# Varying a minibinder against a DNA repair methyltransferase

The target is methylated-DNA--[protein]-cysteine S-methyltransferase from Pseudomonadota.

Target sequence: MKVYQARLVTPFAVLGILTDHEQLTGIDFLPVEATALEPQSLFAREVCAQLQAYLADSQFRFELPLLPRGTPYQQKVWQALLKIPAGQSESYGALASQLGSAPRAIGQACGANPIPVIIPCHRVLGKDGLGGFMNHSDGGALKIKRWLLEHEHVQLRPAG

Starting binder: DARERFQEAFFEFLEKIKEMPRKLKSGKKLTKEEKEAARRAFREMAREAENAGIPASANEYLYRELEKLLKQ

Modelled complex:
């Protein structure tokens, strides 16, 4: 059972914040009707403050200790994601080439990202569209991905 | 319902300030009218948060970010 250290309300989701001591371990996208939860620690308060700074300015640079748990390969992919600036995007193929990997494996690691928004898996796009987001390619998850990209002023193809 | 109104007001507030960081970086200044409109949108969002039972402290960091932006 997850014990959130905060639940931050945003226009697109409620963000459930997970920490281990003073390191951020996860952000869950909760339904927009989920109840708010005040930050339960000084660190959780700082995480929420930086997320709100990002909401106010998409060029805000997160400065938080991260502890995304995963395999060495997943960690390698997530570290590469962190280098993609707001306002830019990368293809699954290009990232695969950079890491000596394959696009499908990159996609799987992106979907396993435990700290979305801050580890910017939303900045990785498919050849002909958004691709997936958080192991989903349905309308709900892709709507969040599109919101984040538009917030960051990434040029997108019309959805239909 | 009150939650939907809050989410809509939150979205409208963010849309109101969406271009301000880029405008300021380009050397342009915010007009008094733009600043007042942003503060009004924030107050409306804060009012809807209260109506929806969302604690006022939940908007505290957004208020600080707004004021940093408007003081530039």
């Amino acid at each position: 059972m997850k014990v959130y250290q905060a639940r931050l309300v945003t226009p697109f989701a409620v963000l459930g914040i997970l920490t281990d001591h003073e390191q951020l371990t996860g952000i869950d996208f909760l339904p927009v009707e989920a109840t708010a939860l005040e930050p339960q620690s000084l660190f959780a308060r700082e995480v929420c403050a930086q997320l709100q700074a990002y909401l106010a300015d998409s060029q805000f640079r997160f400065e938080l200790p991260l502890l995304p748990r995963g395999t060495p390969y997943q960690q390698k992919v997530w570290q590469a994601l962190l280098k993609i600036p707001a306002g830019q995007s990368e293809s699954y193929g290009a990232l695969a080439s950079q890491l000596g990997s394959a696009p499908r494996a990159i996609g799987q690691a992106c979907g396993a990202n435990p700290i979305p928004v801050i580890i910017p898996c939303h900045r990785v796009l498919g050849k002909d569209g958004l691709g997936g987001f958080m192991n989903h390619s349905d309308g709900g998850a892709l709507k969040i991905k599109r919101w984040l990209l538009e917030h960051e002023h990434v040029q997108l193809r019309p959805a239909g | 319902d009150a939650r939907e109104r809050f989410q809509e007001a939150f979205f409208e507030f963010l849309e109101k300030i969406k271009e301000m960081p880029r405008k300021l970086k380009s050397g342009k200044k915010l007009t008094k009218e733009e600043k007042e409109a942003a503060r009004r949108a924030f107050r409306e969002m804060a009012r809807e948060a209260e109506n929806a039972g969302i604690p006022a402290s939940a908007n505290e960091y957004l208020y600080r970010e707004l004021e940093k932006l408007l003081k530039q």

The structures and binding outcomes here are all computed predictions, with no experimental measurements behind them.

## The binder's third helix

Problem 1. Is predicted binding tighter or looser with tyrosine in place of the binder's Leu62?

Solution. Looser. Leu62 rests against the target's Gln52, whereas the tyrosine design cannot be placed on the target with confidence. The larger ring may not fit beside this target helix, though there are no reliable contacts to confirm that. The starting binder remains the current lead.

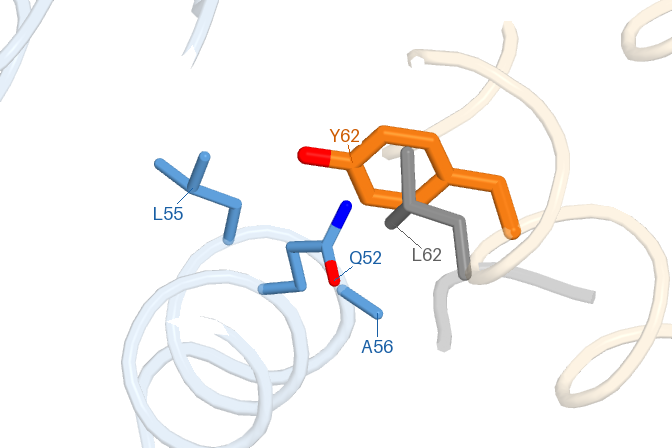
Tyrosine (orange) in place of the binder's Leu62 (gray) is shown with the target's Gln52, Leu55 and Ala56 (blue). Each close-up shows one of several predicted models, with close polar atoms joined by dashes; the text follows the consensus of the predictions, so the two can differ.

Problem 2. Does alanine in place of the binder's Tyr61 affect modelled binding?

Solution. It seems to: predicted binding improves. Tyr61 lies against the target's helical residues Arg45, Ala49 and Gln52. Alanine gives up Arg45 but still meets Ala49 and Gln52, which suggests that a methyl group is enough here and lets the helices sit together more comfortably. This design becomes the current lead.

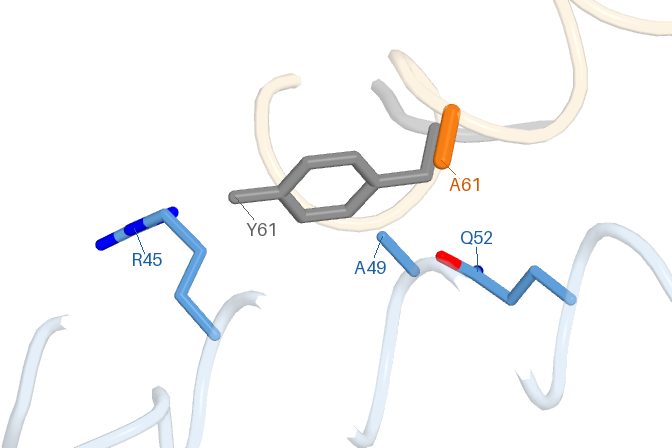
Alanine in place of the binder's Tyr61 is shown with the target's Arg45, Ala49 and Gln52.

## The binder's N-terminus and first helix

Problem 3. True or false: serine in place of the binder's Asp1, together with asparagine in place of Glu19, raises predicted affinity?

Solution. True; predicted affinity goes up. Neither aspartate nor serine at position 1 keeps steady contact with the target. Glu19 hydrogen-bonds to the target's His153, which asparagine only grazes, so the contacts do not explain the gain. Both replacements remove negative charge, which may matter, but neither can be credited alone. Both enter the current lead.

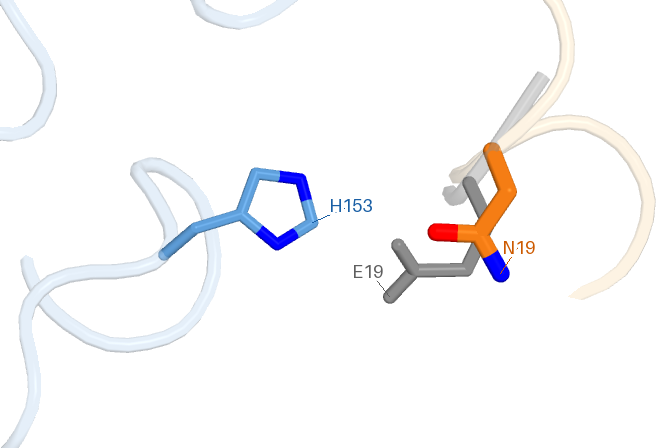
Asparagine in place of the binder's Glu19 is shown with the target's His153.

Problem 4. Should we expect tighter or looser binding with glutamine in place of the binder's Phe10?

Solution. Tighter, by prediction. Phe10 touches the target's Thr10, Pro11 and Leu55. Glutamine keeps Thr10 and Pro11 and adds a hydrogen bond to the backbone of the target's Val9. Pairing an amide with this strand apparently outweighs losing Leu55, along with the contacts from the binder's Gln7 and Ile54 to the target's Pro11 and Val9, respectively. Gln10 joins the current lead.

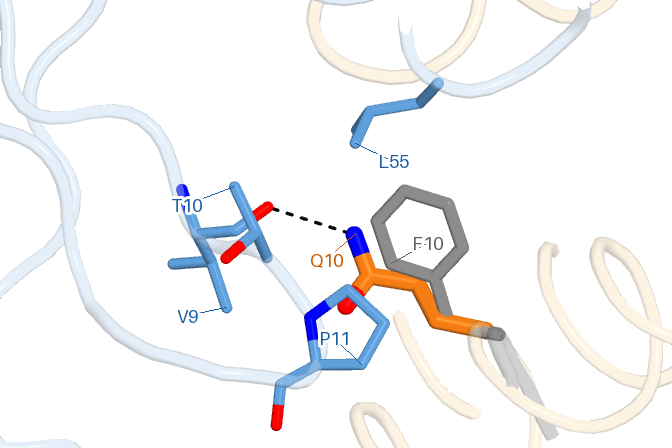
Glutamine in place of the binder's Phe10 is shown with the target's Val9, Thr10, Pro11 and Leu55.

Problem 5. Does modelled binding change with arginine in place of the binder's Gln7 and tyrosine in place of Leu14?

Solution. It seems to: predicted binding weakens greatly. Gln7 touches the target's Val9 and hydrogen-bonds to its Thr10 backbone, while arginine lies against its Val32 instead. Tyrosine keeps leucine's contacts with the target's Pro11 and Leu55. Elsewhere, the binder's Arg3, Phe11 and Ala61 lose the target's Val9, Pro11 and Gln52, respectively. The missing backbone bond is a plausible cause, but tyrosine's bulk could contribute. Neither replacement is kept.

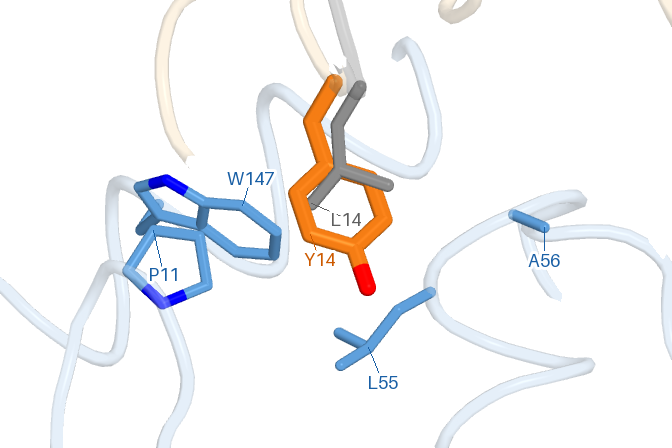
Tyrosine in place of the binder's Leu14 is shown with the target's Pro11, Leu55, Ala56 and Trp147.

Problem 6. True or false: glutamate in place of the binder's Gln7 boosts computed affinity?

Solution. False; computed affinity falls steeply. Glutamate loses the target's Val9 and the bond to its Thr10 backbone, merely brushing its Val32. The binder's Phe11 also leaves the target's Pro11, although the binder's Ile54 gains the target's Ala36. Glutamate has glutamine's shape but is charged and cannot donate a hydrogen bond. Since arginine also misses the bond, the site probably favors a neutral amide. Gln7 stays.

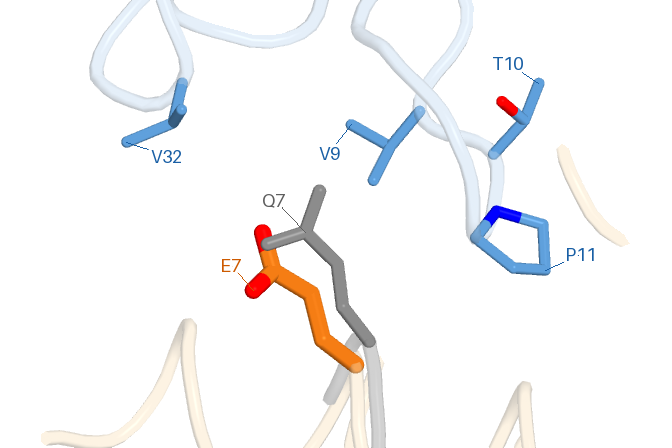
Glutamate in place of the binder's Gln7 is shown with the target's Val9, Thr10, Pro11 and Val32.

## Around the target's Gln52

Problem 7. Is modelled binding tighter or looser with glycine in place of the binder's Ala58 and serine in place of Ala61?

Solution. Neither, really: the prediction is about level. Position 58 hydrogen-bonds to the target's Gln52 through its own backbone, so glycine preserves that bond. Serine keeps the target's Gln52 but loses its Ala49, while the binder's Pro55 picks up the target's Ala36. Small residues seem acceptable here, at least as this pair. The current lead retains both alanines.

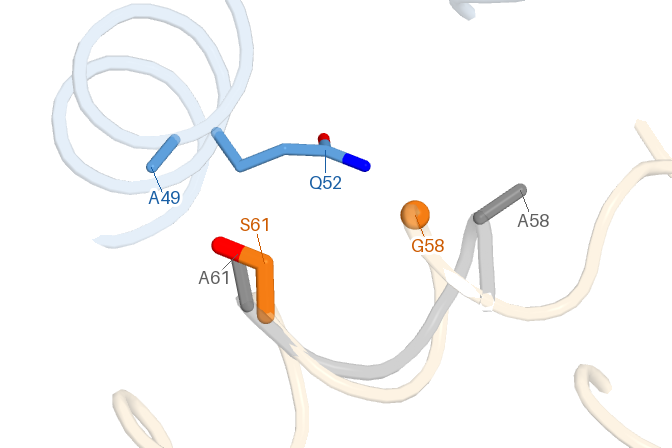
Serine in place of the binder's Ala61 and glycine in place of Ala58 are shown with the target's Ala49 and Gln52.

## The first helix and the loop before the third

Problem 8. Does isoleucine in place of the binder's Phe11 affect predicted binding?

Solution. It doesn't appear to. Both side chains rest on the target's Pro11, suggesting that a branched aliphatic group covers the nonpolar proline ring about as well as an aromatic one. The current lead keeps Phe11.

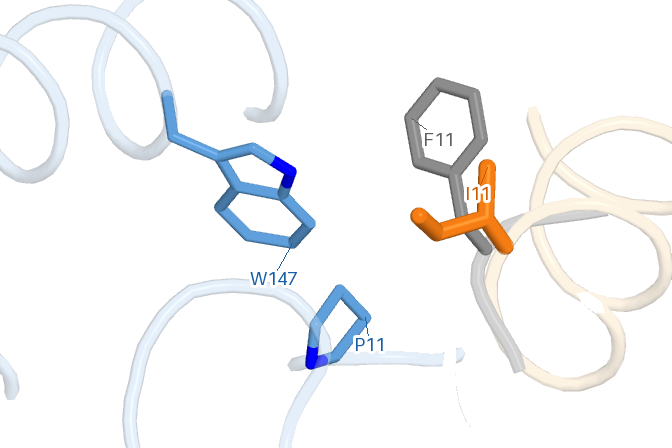
Isoleucine in place of the binder's Phe11 is shown with the target's Pro11 and Trp147.

Problem 9. True or false: glycine in place of the binder's Pro21 increases expected affinity?

Solution. True; expected affinity rises. Proline touches the target's Asp57, and glycine has no lasting contact of its own. However, the binder's Phe11 now reaches the target's Trp147, and the binder's Leu14 and Lys18 reach the target's Ala56. Proline lacks the backbone hydrogen needed for helical bonding, so removing it may let the first helix settle against the target. Gly21 joins the current lead.

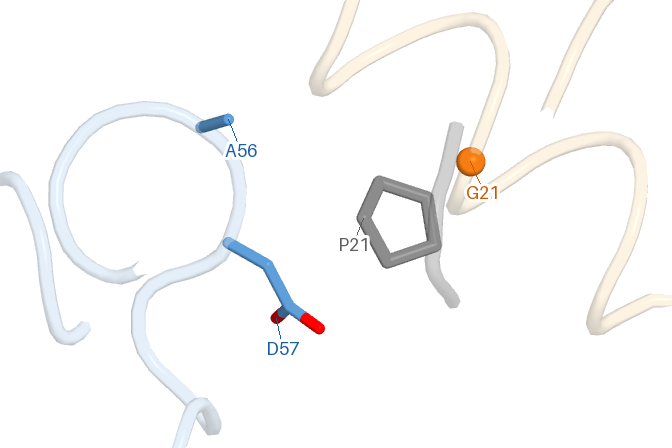
Glycine in place of the binder's Pro21 is shown with the target's Ala56 and Asp57.

Problem 10. Is computed binding tighter or looser with serine in place of the binder's Gln10?

Solution. Much looser, by prediction. Glutamine bonds to the target's Val9 backbone and lies along its Thr10 and Pro11, whereas serine only skims Pro11. The binder's Gln7, Phe11 and Lys18 also lose the target's Val9, Pro11 and Ala56, respectively. Serine is polar but probably too short to reach the strand. Gln10 stays.

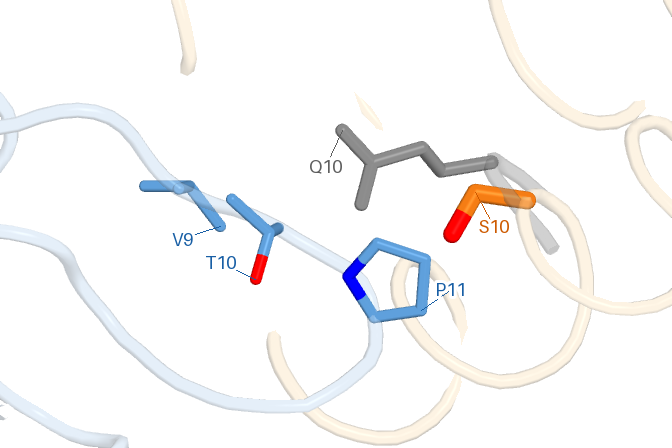
Serine in place of the binder's Gln10 is shown with the target's Val9, Thr10 and Pro11.

Problem 11. Does histidine in place of the binder's Arg22 alter modelled binding?

Solution. Apparently not. Arginine makes only glancing contact with the target's His153, and histidine has no consistent partner. There seems to be little to lose at this edge of the interface. The current lead is unchanged.

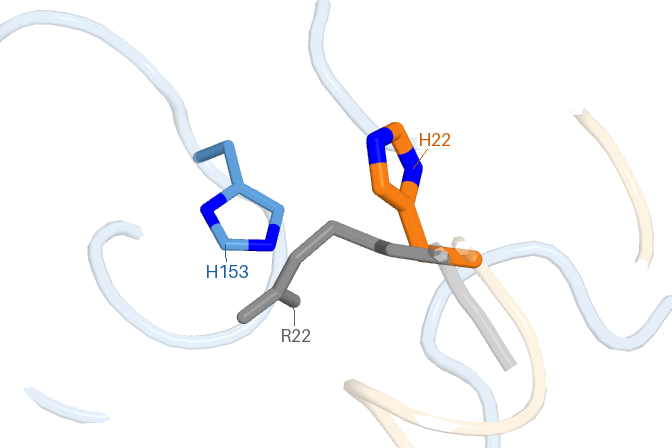
Histidine in place of the binder's Arg22 is shown with the target's His153.

Problem 12. True or false: phenylalanine in place of the binder's Pro55 boosts predicted affinity?

Solution. False; predicted affinity stays about level. From this binder loop, either residue leans against the target's Glu38. A charged loop residue probably offers little extra nonpolar surface for the larger ring to bury. Pro55 stays.

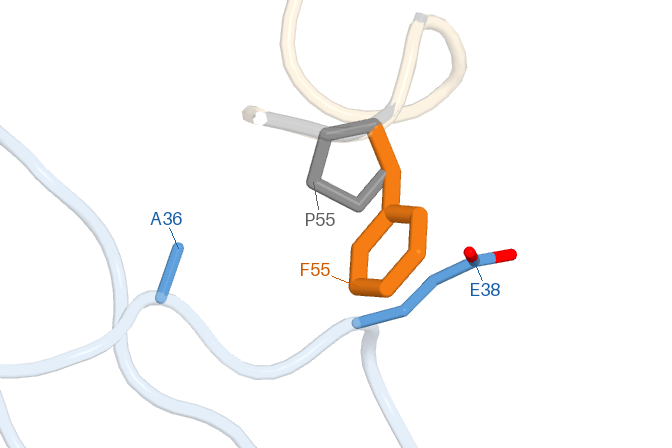
Phenylalanine in place of the binder's Pro55 is shown with the target's Ala36 and Glu38.

Problem 13. Should we expect tighter or looser binding with tryptophan in place of the binder's Ile17?

Solution. Far looser binding is predicted. Ile17 sits against Ala56 on the target's helix, but the tryptophan design has no dependable bound arrangement. A likely reading is that the helices approach too closely here to admit an indole ring. The current lead keeps Ile17.

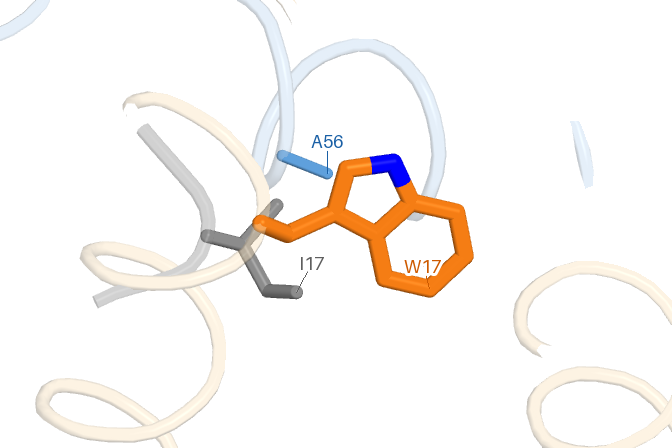
Tryptophan in place of the binder's Ile17 is shown with the target's Ala56.

Problem 14. Does tyrosine in place of the binder's Phe11 influence computed binding?

Solution. It doesn't seem to. Both rings contact the target's Pro11 and Trp147, so the added hydroxyl apparently neither disturbs this nonpolar patch nor finds a useful partner. Phe11 stays.

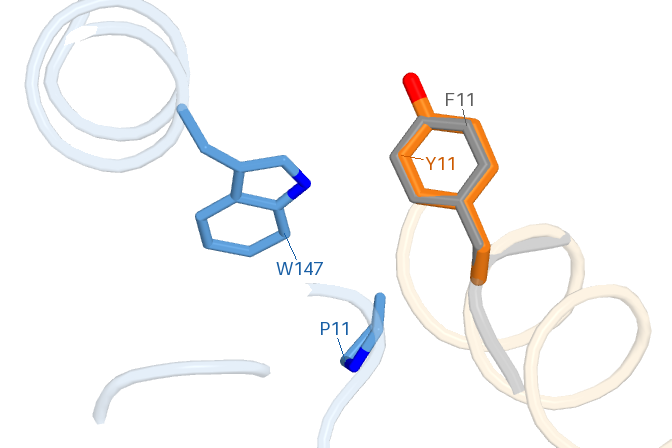
Tyrosine in place of the binder's Phe11 is shown with the target's Pro11 and Trp147.

Problem 15. True or false: histidine in place of the binder's Lys18 raises modelled affinity?

Solution. False; modelled affinity goes down. Lysine touches the target's Ala56 and His151 and hydrogen-bonds to the latter. Histidine keeps Ala56 but trades His151 for a bond to the target's Leu55 backbone, and the binder's Phe11 loses the target's Trp147. Lysine's long, flexible chain probably spans these target helices better. Lys18 stays.

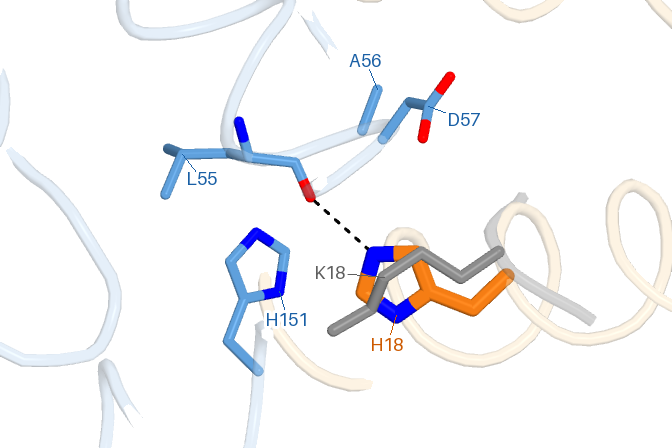
Histidine in place of the binder's Lys18 is shown with the target's Leu55, Ala56, Asp57 and His151.

Problem 16. Is predicted binding tighter or looser with glutamate in place of the binder's Gln10?

Solution. Much looser. Glutamine bonds to the target's Val9 backbone and touches its Thr10 and Pro11, while the glutamate design's placement is too uncertain to assign contacts. Presumably a carboxylate cannot stand in for the amide as a donor and is costly to bury. Taken with phenylalanine and serine, this suggests that both reach and hydrogen-bond donation matter. Gln10 stays.

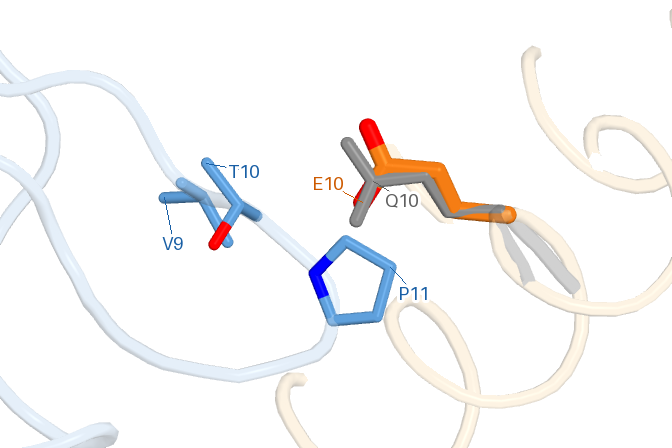
Glutamate in place of the binder's Gln10 is overlaid on the earlier design's pose, with the target's Val9, Thr10 and Pro11.

Problem 17. Does methionine in place of the binder's Phe11 affect expected binding?

Solution. It doesn't appear to. Methionine keeps the target's Pro11 but loses its Trp147. As isoleucine and tyrosine are also tolerated, covering Pro11 seems to be this position's main role. The current lead is unchanged.

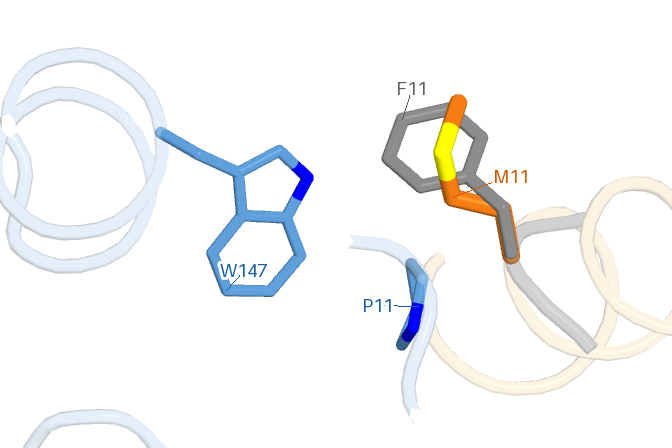
Methionine in place of the binder's Phe11 is shown with the target's Pro11 and Trp147.

## The whole interface

The best design is that of Problem 9. It carries Ser1, Gln10, Asn19, Gly21 and Ala61, has a confidently modelled interface, and is predicted to bind far better than the starting binder.

Final binder: SARERFQEAQFEFLEKIKNMGRKLKSGKKLTKEEKEAARRAFREMAREAENAGIPASANEALYRELEKLLKQ

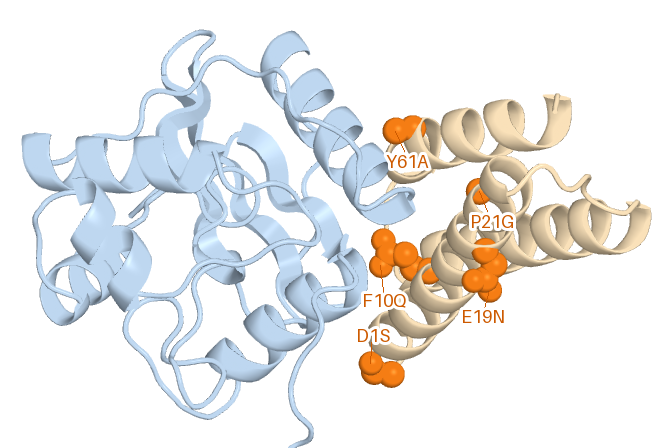
The final complex shows the target in pale blue and the binder in pale orange, with side chains that differ from the start as orange spheres.

Against the target's strand at Val9 and Thr10, the predictions favor glutamines at binder positions 7 and 10, where neutral amides reach the backbone. Nearby, the binder's Arg3, Phe6 and Ile54 surround the target's Val9, and Arg3 bonds to the target's backbone at Val32 and Ala34.

Over the target's Pro11, Leu55 and Ala56, the favored design presents nonpolar side chains: Leu14, Ile17 and a sizeable residue at 11, which can be aromatic or aliphatic. The predictions also prefer lysine at binder position 18, reaching the target's His151, and glycine over proline at 21.

On the binder's third helix, they favor small residues at 58 and 61 and leucine at 62, all facing the target's Gln52. The binder's Lys25 and Glu60 form modelled salt bridges with the target's Asp57 and Arg45, and the binder's Ser57 hydrogen-bonds to the target's Glu38, though no replacement tests their worth.

The predictions argue against glutamate at binder positions 7 or 10, serine or phenylalanine at 10, histidine at 18, and bulky aromatic rings at 17, 61 or 62.